# Side-chain swaps in a minibinder against a bacterial GNAT domain protein

The target is a bacterial acetyltransferase (GNAT) domain-containing protein.

Target sequence: MMIYRELYLDEINPELFSNFQRRQNVTKCFRKVDGEWLIKDIAFVDDWAEQEYEELNEYLKNTITTNGLVVGAFVDGKLKGFASIEATLFGKHNQYMDLSNIHVSQDLRGKGIGKELFQRAKAYAKKHGAQKLYISAHSAIESQAFYRAMGCVEAEEYSKEHVEKEPCDCQLECRL

Starting minibinder sequence: MEKKALEIIYKYVKAYYENNYGDSSEELAEAYEYLKEKNPDLANKFFGAAFFDKEELKEMLEILEKMIQ

This is the structural model for those sequences.
């Protein structure tokens, strides 16, 4: 039983993620070298520990208290996917809203959750006046393939904040 | 070489269709680079398999089967 719904502030706690598996095995990533995007042999495992979940909880509470959206995908009452969209319009023409998180639990991949969350993020951003989503996106080739399949392209205007905080991310945008 | 690359991609997409997950590998990344030059839209669809549903994965497998022929 899969349900997509908005999360509320009082739901954002460590127990929310008790059945969530943030694990991604990475072997190759995009890197920008002399203005060209190249695929590099950069291997690691992304896996969240207690500290990462604590930081995530604070981030998502802030998203909600600043009038953004947190959407959850629940399977049999357990959180297995989520996305967060920040309310602030930004960019030179106020064209962007930030898709700040989108994750699917490792055990529920291949079931369309990521696509549904992305589409809900687009709908929310369009309803609230944005012309484009902005994504500071994980550089792994599989992640990039997903974003490109969803219609993302390199951002025309880079966010200085994201570039400084996530220098290895690919800065993407998606027209709404 | 093209057929081998497509067969590697097929196994990757099929792993998600069967409720397993596909592991990233150097061979898979090389297959992606090959297909991306020829057909970037299909390459991105196939390599985004983790994020699509079973109906979409089935369609991808059918396309890959025809391309391998």
């Amino acid at each position: 039983m899969m349900i997509y719904r908005e999360l509320y502030l009082d739901e954002i706690n460590p127990e929310l993620f008790s059945n969530f598996q943030r694990r991604q095995n990475v072997t190759k990533c995009f890197r920008k070298v002399d203005g060209e995007w190249l695929i590099k042999d950069i291997a690691f495992v992304d896996d969240w520990a207690e500290q990462e979940y604590e930081e995530l909880n604070e981030y998502l509470k802030n998203t909600i208290t600043t009038n953004g959206l947190v959407v959850g995908a629940f399977v049999d009452g357990k959180l297995k996917g989520f996305a967060s969209i920040e309310a602030t319009l930004f960019g030179k023409h106020n064209q962007y809203m930030d898709l700040s998180n989108i994750h699917v639990s490792q055990d529920l991949r291949g079931k369309g959750i990521g696509k549904e969350l992305f589409q809900r993020a687009k709908a929310y951003a369009k309803k609230h006046g944005a012309q484009k989503l902005y994504i500071s996106a994980h550089s792994a080739i599989e992640s990039q393939a997903f974003y490109r399949a969803m219609g993302c392209v390199e951002a025309e205007e880079y966010s200085k904040e994201h570039v400084e905080k996530e220098p290895c991310d690919c800065q993407l945008e998606c027209r709404l | 070489m093209e057929k081998k690359a497509l067969e590697i991609i097929y196994k990757y997409v099929k792993a998600y269709y069967e409720n397993n997950y596909g592991d990233s590998s150097e061979e898979l990344a090389e297959a992606y680079e090959y297909l991306k030059e020829k057909n970037p839209d299909l390459a991105n669809k196939f390599f985004g398999a983790a994020f699509f549903d079973k109906e979409e994965l089935k369609e991808m497998l059918e396309i890959l089967e025809k391309m391998i022929q």

All structures and outcomes are computed rather than measured, with each effect inferred by comparing predicted interfaces.

## 1. Gly48 to Lys

Binder Gly48, in helix 3, lightly touches target Glu142, Ala145 and Phe146. Engineered into the starting design, the swap to Lys is predicted to loosen binding greatly. The binder can no longer be placed reliably, probably because a long, charged side chain has no room against the target helix. The starting sequence remains the working design.

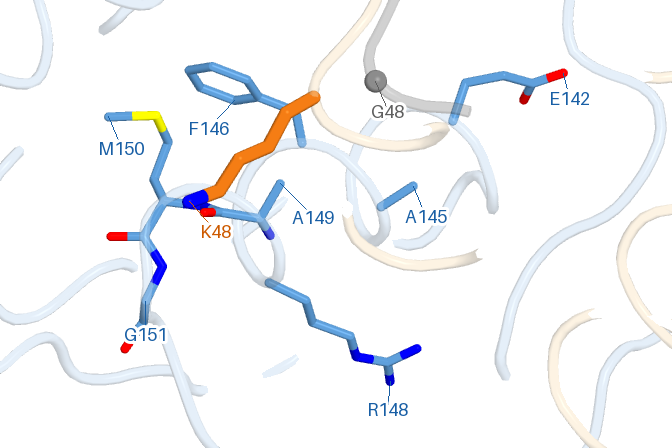
Gly48 to Lys, overlaid on the earlier pose, with the old residue gray, the new side chain orange and target residues, including Glu142, Ala145 and Phe146, blue. In every panel, a dashed line is a polar contact in that particular model; the text goes by what most predictions agree on, which may be fewer bonds.

## 2. Tyr16 to Asp

In binder helix 1, Tyr16 rests against target Arg109 and Gly110. The swap to Asp is expected to leave the binder binding much less tightly, and is dropped. No dependable complex emerges. Although Asp could in principle pair with arginine, its charge apparently cannot replace the broad surface of the ring.

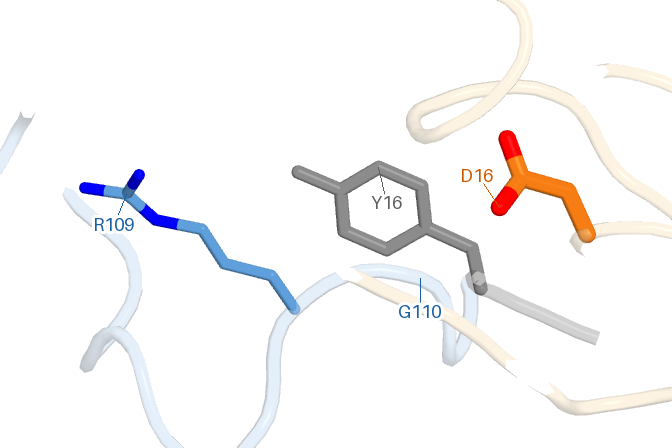
Tyr16 to Asp, beside target Arg109 and Gly110.

## 3. Glu33 to Arg

Glu33, in binder helix 2, lies against target Ile39. Changing it to Arg is predicted to impair binding severely, so Glu stays. The bound arrangement becomes uncertain, but repulsion from nearby target Lys28 is a plausible cause.

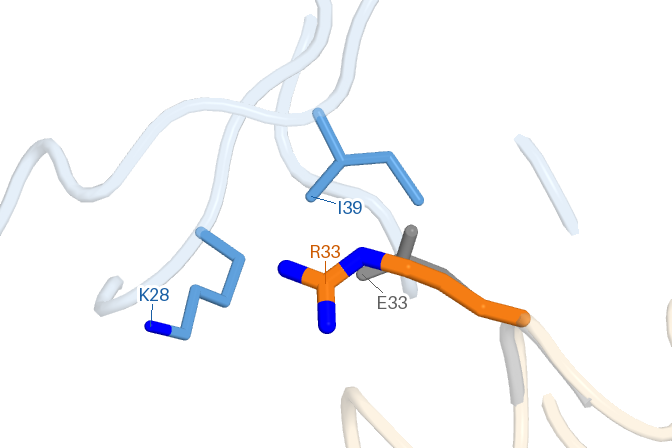
Glu33 to Arg, with target Lys28 and Ile39.

## 4. Phe51 to Tyr and Asp53 to Ser

Phe51, in binder helix 3, contacts target Gly114 and Phe146 and shares a backbone hydrogen bond with Lys115. Binder Asp53, in the following loop, grazes target Gly110, Lys111 and Gly112. Applied together, the swaps to Tyr and Ser yield a predicted binder roughly equivalent to the working design, and neither is kept.

Tyr51 retains the old contacts and adds target Val104, while Ser53 remains peripheral. Elsewhere, binder Asp23 gains a hydrogen bond to target Asn25, and binder Phe52 meets target Phe146. These additions bring no evident net benefit.

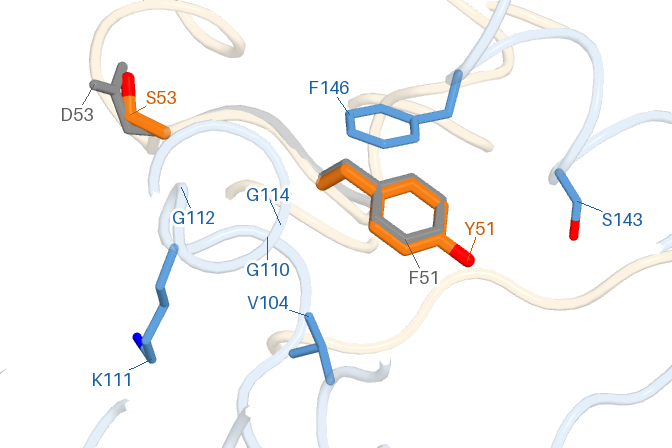
Phe51 to Tyr and Asp53 to Ser, with target residues including Val104, Lys111, Gly114 and Phe146.

## 5. Asn44 to Glu

Binder Asn44, in helix 3, sits against target Ala145, Arg148 and Ala149. Once it becomes Glu, the modelled interaction is badly undermined, and the swap is discarded. No trustworthy placement is found. Despite the neighbouring arginine, a longer, charged side chain may fit poorly against the two alanines.

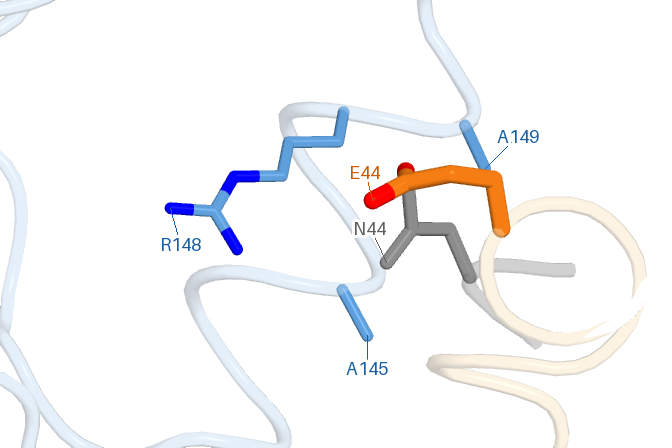
Asn44 to Glu, overlaid on the earlier pose beside target Ala145, Arg148 and Ala149.

## 6. Tyr21 to Asn

Tyr21, in a binder loop, makes only glancing contact with target Gln106. Engineered into the working design, the swap to Asn tightens predicted binding and is carried forward. Asn21 brushes target Gln106 and Arg109. A small polar group may suit these polar neighbours, though such faint contacts do not explain the gain.

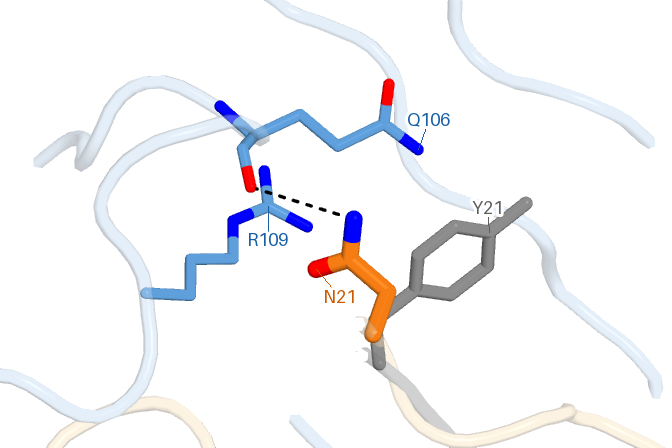
Tyr21 to Asn, near target Gln106 and Arg109.

## 7. Asn19 to Asp and Gly48 to Met

Binder loop residue Asn19 hydrogen-bonds to target Lys111, while binder Gly48 lies close to target Glu142, Ala145 and Phe146. The swaps to Asp and Met are expected to leave the binder holding the target far less tightly, and both are dropped. The complex has no well-defined arrangement. Crowding by Met would echo design 1, but the two effects cannot be separated.

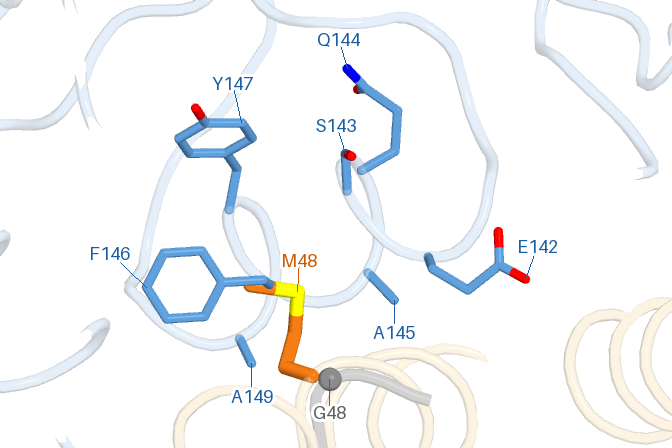
Gly48 to Met, overlaid on the earlier pose, with target residues including Glu142, Ala145 and Phe146.

## 8. Glu26 to Ser and Lys54 to Trp

Glu26, in binder helix 2, forms a salt bridge with target Lys28 but also sits near the like-charged Asp41. Lys54, in binder helix 4, skims target Gly110. Swapping them to Ser and Trp is predicted to impair binding sharply, and neither is retained. With no reliable complex to inspect, the cause could be the lost salt bridge, the bulky indole or both.

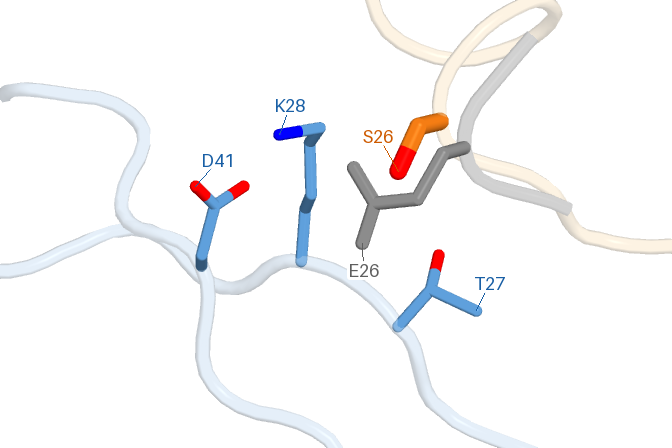
Glu26 to Ser, with target Thr27, Lys28 and Asp41.

## 9. Ala29 to Leu and Asn44 to Glu

Ala29, in binder helix 2, touches target Lys28, and binder Asn44 meets target Ala145, Arg148 and Ala149. Applied to this binder, the swaps to Leu and Glu yield a much looser predicted binder and are set aside. Its position on the target is unresolved. Glu44 alone does similar damage in design 5, so the result says little about Leu29.

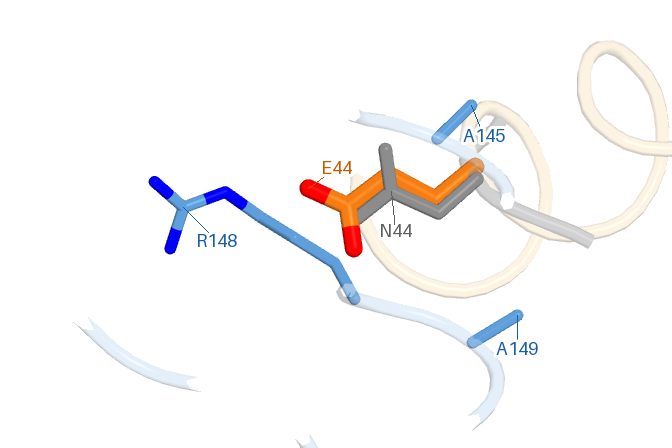
Asn44 to Glu, facing target Ala145, Arg148 and Ala149.

## 10. Tyr16 to Trp

This design puts Trp in place of binder Tyr16, whose ring lies over target Arg109 and Gly110. Once the swap is made, the computed interaction is greatly weakened, so Tyr stays. No convincing bound structure results. Since Asp also fares badly here, the site seems to need a ring of about tyrosine's size and shape.

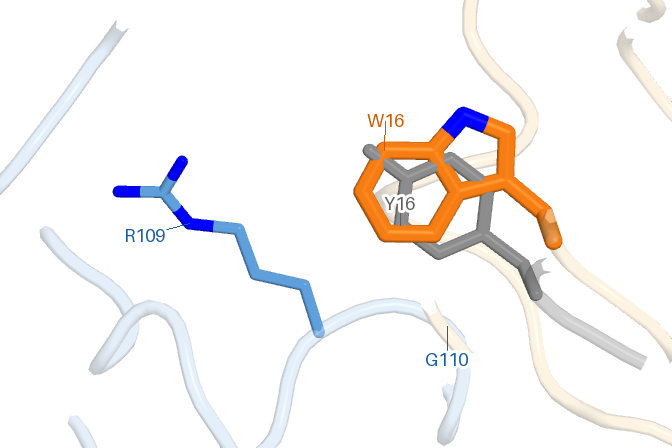
Tyr16 to Trp, beside target Arg109 and Gly110.

## 11. Asp53 to Glu

Binder Asp53 sits at the fringe of the target loop formed by Gly110, Lys111 and Gly112. Engineered into the working design, the swap to Glu loosens predicted binding and is not kept. Glu has the same charge and makes the same faint contacts, which leave the loss unexplained.

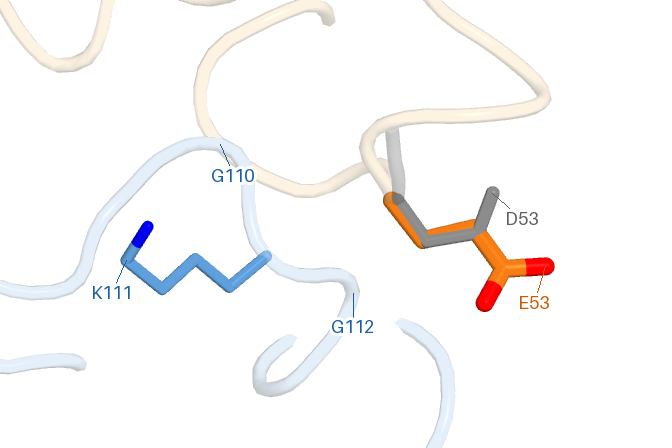
Asp53 to Glu, with target Gly110, Lys111 and Gly112.

## 12. Asn19 to Glu

Binder Asn19 offers target Lys111 a neutral hydrogen-bond partner. The swap to Glu is expected to leave the binder binding less tightly, and Asn is retained. Glu19 does form a salt bridge with Lys111, but the pairing may not repay the cost of desolvating a charge and ordering a longer side chain.

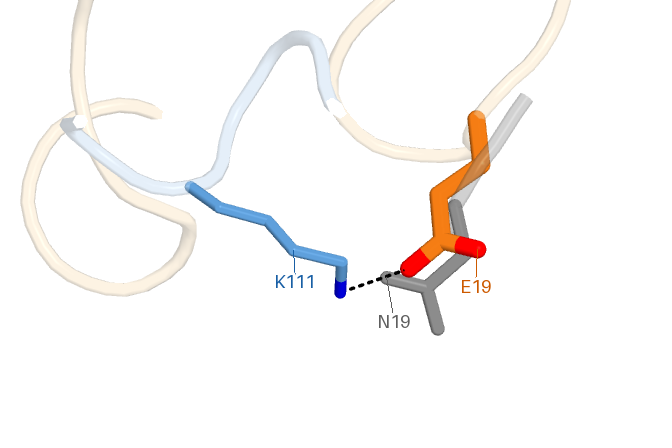
Asn19 to Glu, next to target Lys111.

## 13. Glu33 to Asp

Binder Glu33, which leans on target Ile39, is shortened by one methylene to Asp. The swap is predicted to impair binding and is dropped. Asp33 makes a salt bridge with target Lys28 but gives up the Ile39 contact. Together with design 3, this suggests that the position benefits from both the negative charge and the reach of Glu.

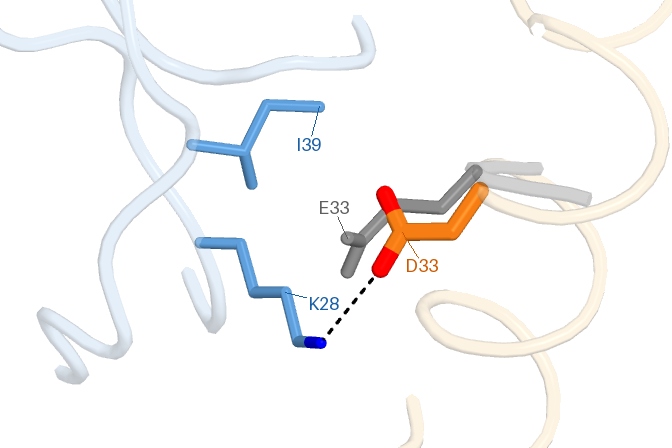
Glu33 to Asp, with target Lys28 and Ile39.

## 14. Asp23 to Glu and Lys36 to Leu

Binder loop residue Asp23 has no consistent partner on the target, and Lys36, in binder helix 2, now only grazes target Phe30. Applied together, the swaps to Glu and Leu yield a tighter predicted binder, and both enter the working design.

Glu23 still lacks a steady contact. Leu36 lightly touches target Phe30 and Ile39, and binder Tyr32 gains contact with target Ala145. Leucine plausibly suits its two hydrophobic neighbours better than lysine does, although neither swap is tested alone.

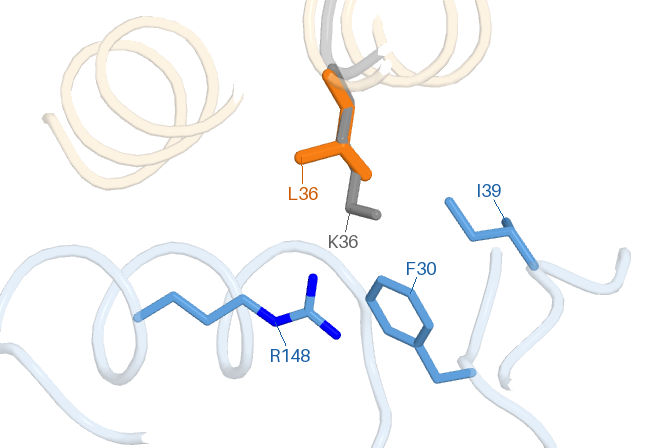
Lys36 to Leu, with target Phe30, Ile39 and Arg148.

## 15. Gly48 to Ala

In the working design, binder Gly48 makes marginal contact with target Ala145 and Phe146. Once it becomes Ala, the modelled interaction is strengthened, and the swap is carried forward.

Ala48 settles against target Phe146, although binder Tyr32 loses its contact with target Ile39 and binder Asn44 its contact with target Ala149. A methyl group probably fills a space too shallow for Lys or Met. Alanine also favors helices more than glycine does, which may steady helix 3.

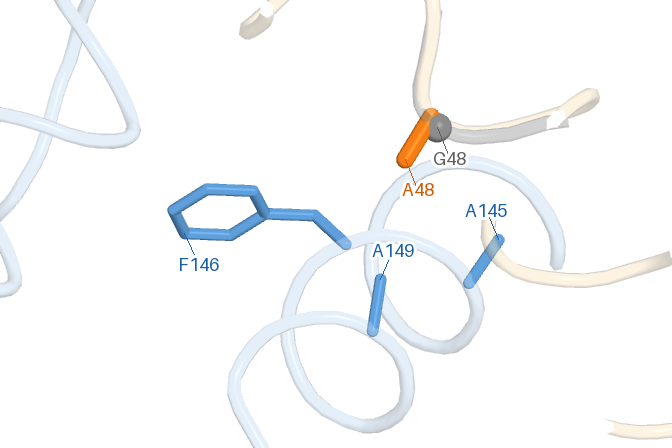
Gly48 to Ala, facing target Ala145, Phe146 and Ala149.

## 16. Glu26 to Phe and Phe51 to Gly

Binder Glu26 pairs with target Lys28 while lying near the acidic Asp41. Binder Phe51 now contacts target Val104, Gly114 and Phe146, alongside its backbone hydrogen bond to Lys115. Engineered into the working design, the swaps to Phe and Gly tighten predicted binding, and both are kept.

Phe26 spreads across target Thr27, Lys28, Asp41 and Ala43, whereas Gly51 keeps only the backbone bond. The new packing and the relief of charge repulsion may outweigh the lost salt bridge and the missing ring at position 51, but the gain can be assigned only to the pair.

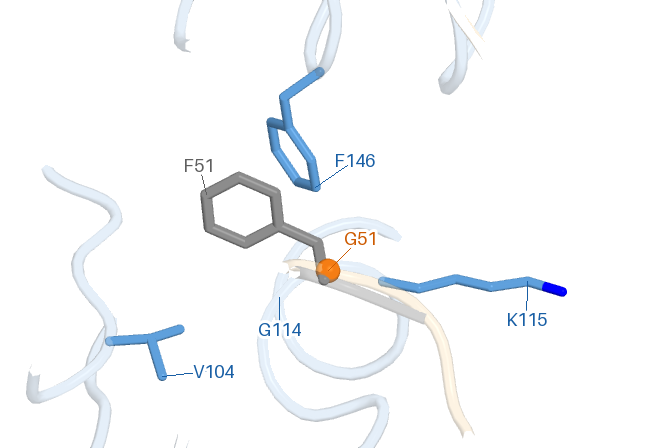
Phe51 to Gly, with target Val104, Gly114, Lys115 and Phe146.

## 17. Phe52 to His

Binder loop residue Phe52 makes backbone hydrogen bonds with target Lys111 and Gly112 and nestles against Lys115, Ala149 and Met150. The swap to His is expected to leave the binder binding far less tightly, and is discarded. No reliable binding mode remains. The smaller, polar imidazole is probably a poor match for this largely nonpolar pocket.

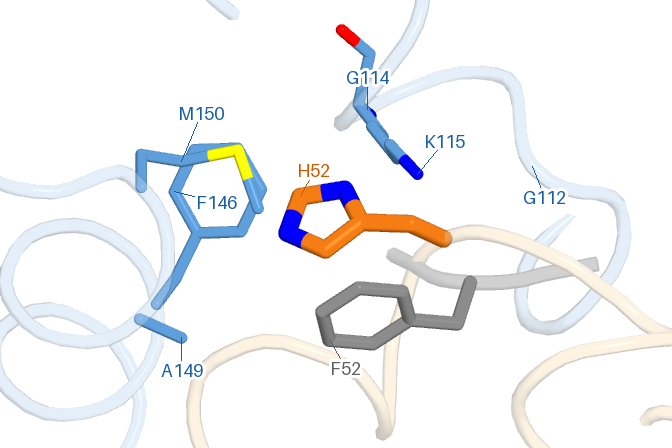
Phe52 to His, overlaid on the earlier pose, with target residues including Lys115, Phe146, Ala149 and Met150.

## 18. Phe52 to Met

Here Met replaces binder Phe52, whose ring sits among target Lys115, Ala149 and Met150. The swap is predicted to make little difference to binding, and the working design keeps Phe.

Met52 preserves both backbone bonds and contacts target Lys115, Phe146 and Met150. Elsewhere, binder Tyr32 loses contact with target Ala145, and binder Phe47 with target Ile141 and Ala145. Set against His, the result suggests that hydrophobic bulk matters more here than aromaticity.

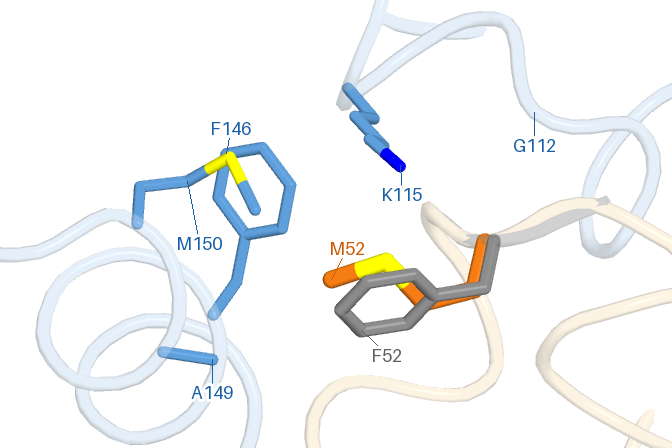
Phe52 to Met, with target Gly112, Lys115, Phe146, Ala149 and Met150.

## Final design and the target's preferences

Design 16 is the best overall, with predicted binding far stronger than at the start. It carries Tyr21 to Asn, Asp23 to Glu, Glu26 to Phe, Lys36 to Leu, Gly48 to Ala and Phe51 to Gly.

Final sequence: MEKKALEIIYKYVKAYYENNNGESSFELAEAYEYLLEKNPDLANKFFAAAGFDKEELKEMLEILEKMIQ

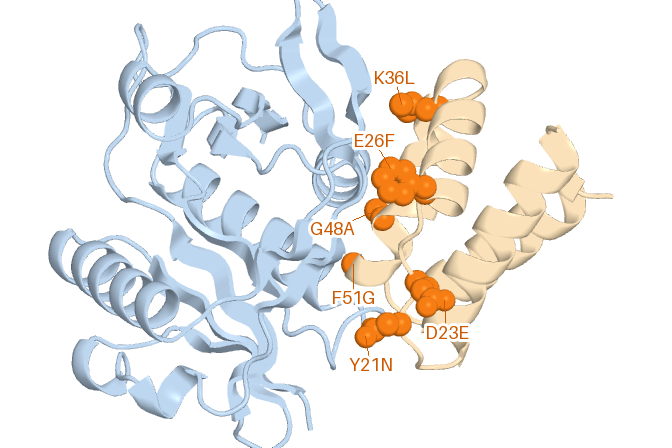
The final complex, with the target pale blue, the binder pale orange and side chains that differ from the start as orange spheres.

The predictions favor a binder that grips the target from Gly110 to Lys115 through backbone hydrogen bonds, supplied by binder residues 50 to 52. Position 52 calls for a large hydrophobic side chain, Phe or Met, whereas the ring at 51 is dispensable, at least alongside Phe26. Nearby, the preferred binder residues are Tyr16 over target Arg109 and Gly110, a neutral Asn19 at target Lys111, and Asn21, which in the final model hydrogen-bonds to the backbone of target Gln106.

Against the target helix bearing Ala145 and Phe146, the predictions favor compact binder residues, Ala48 and Asn44. Along the target strands, they favor binder Glu33, which in the final model reaches both target Lys28 and Ile39. Hydrophobic Phe26 and Leu36 also appear to suit these strands, though each is supported only by a paired swap.

The changes to avoid in the binder are long side chains at 48, Asp or Trp at 16, His at 52, Arg or Asp at 33, and Glu at 19, 44 or 53. A nearby positive charge on the target is not enough reason to choose an acidic residue, since the new salt bridges from Glu19 and Asp33 both accompany weaker predicted binding.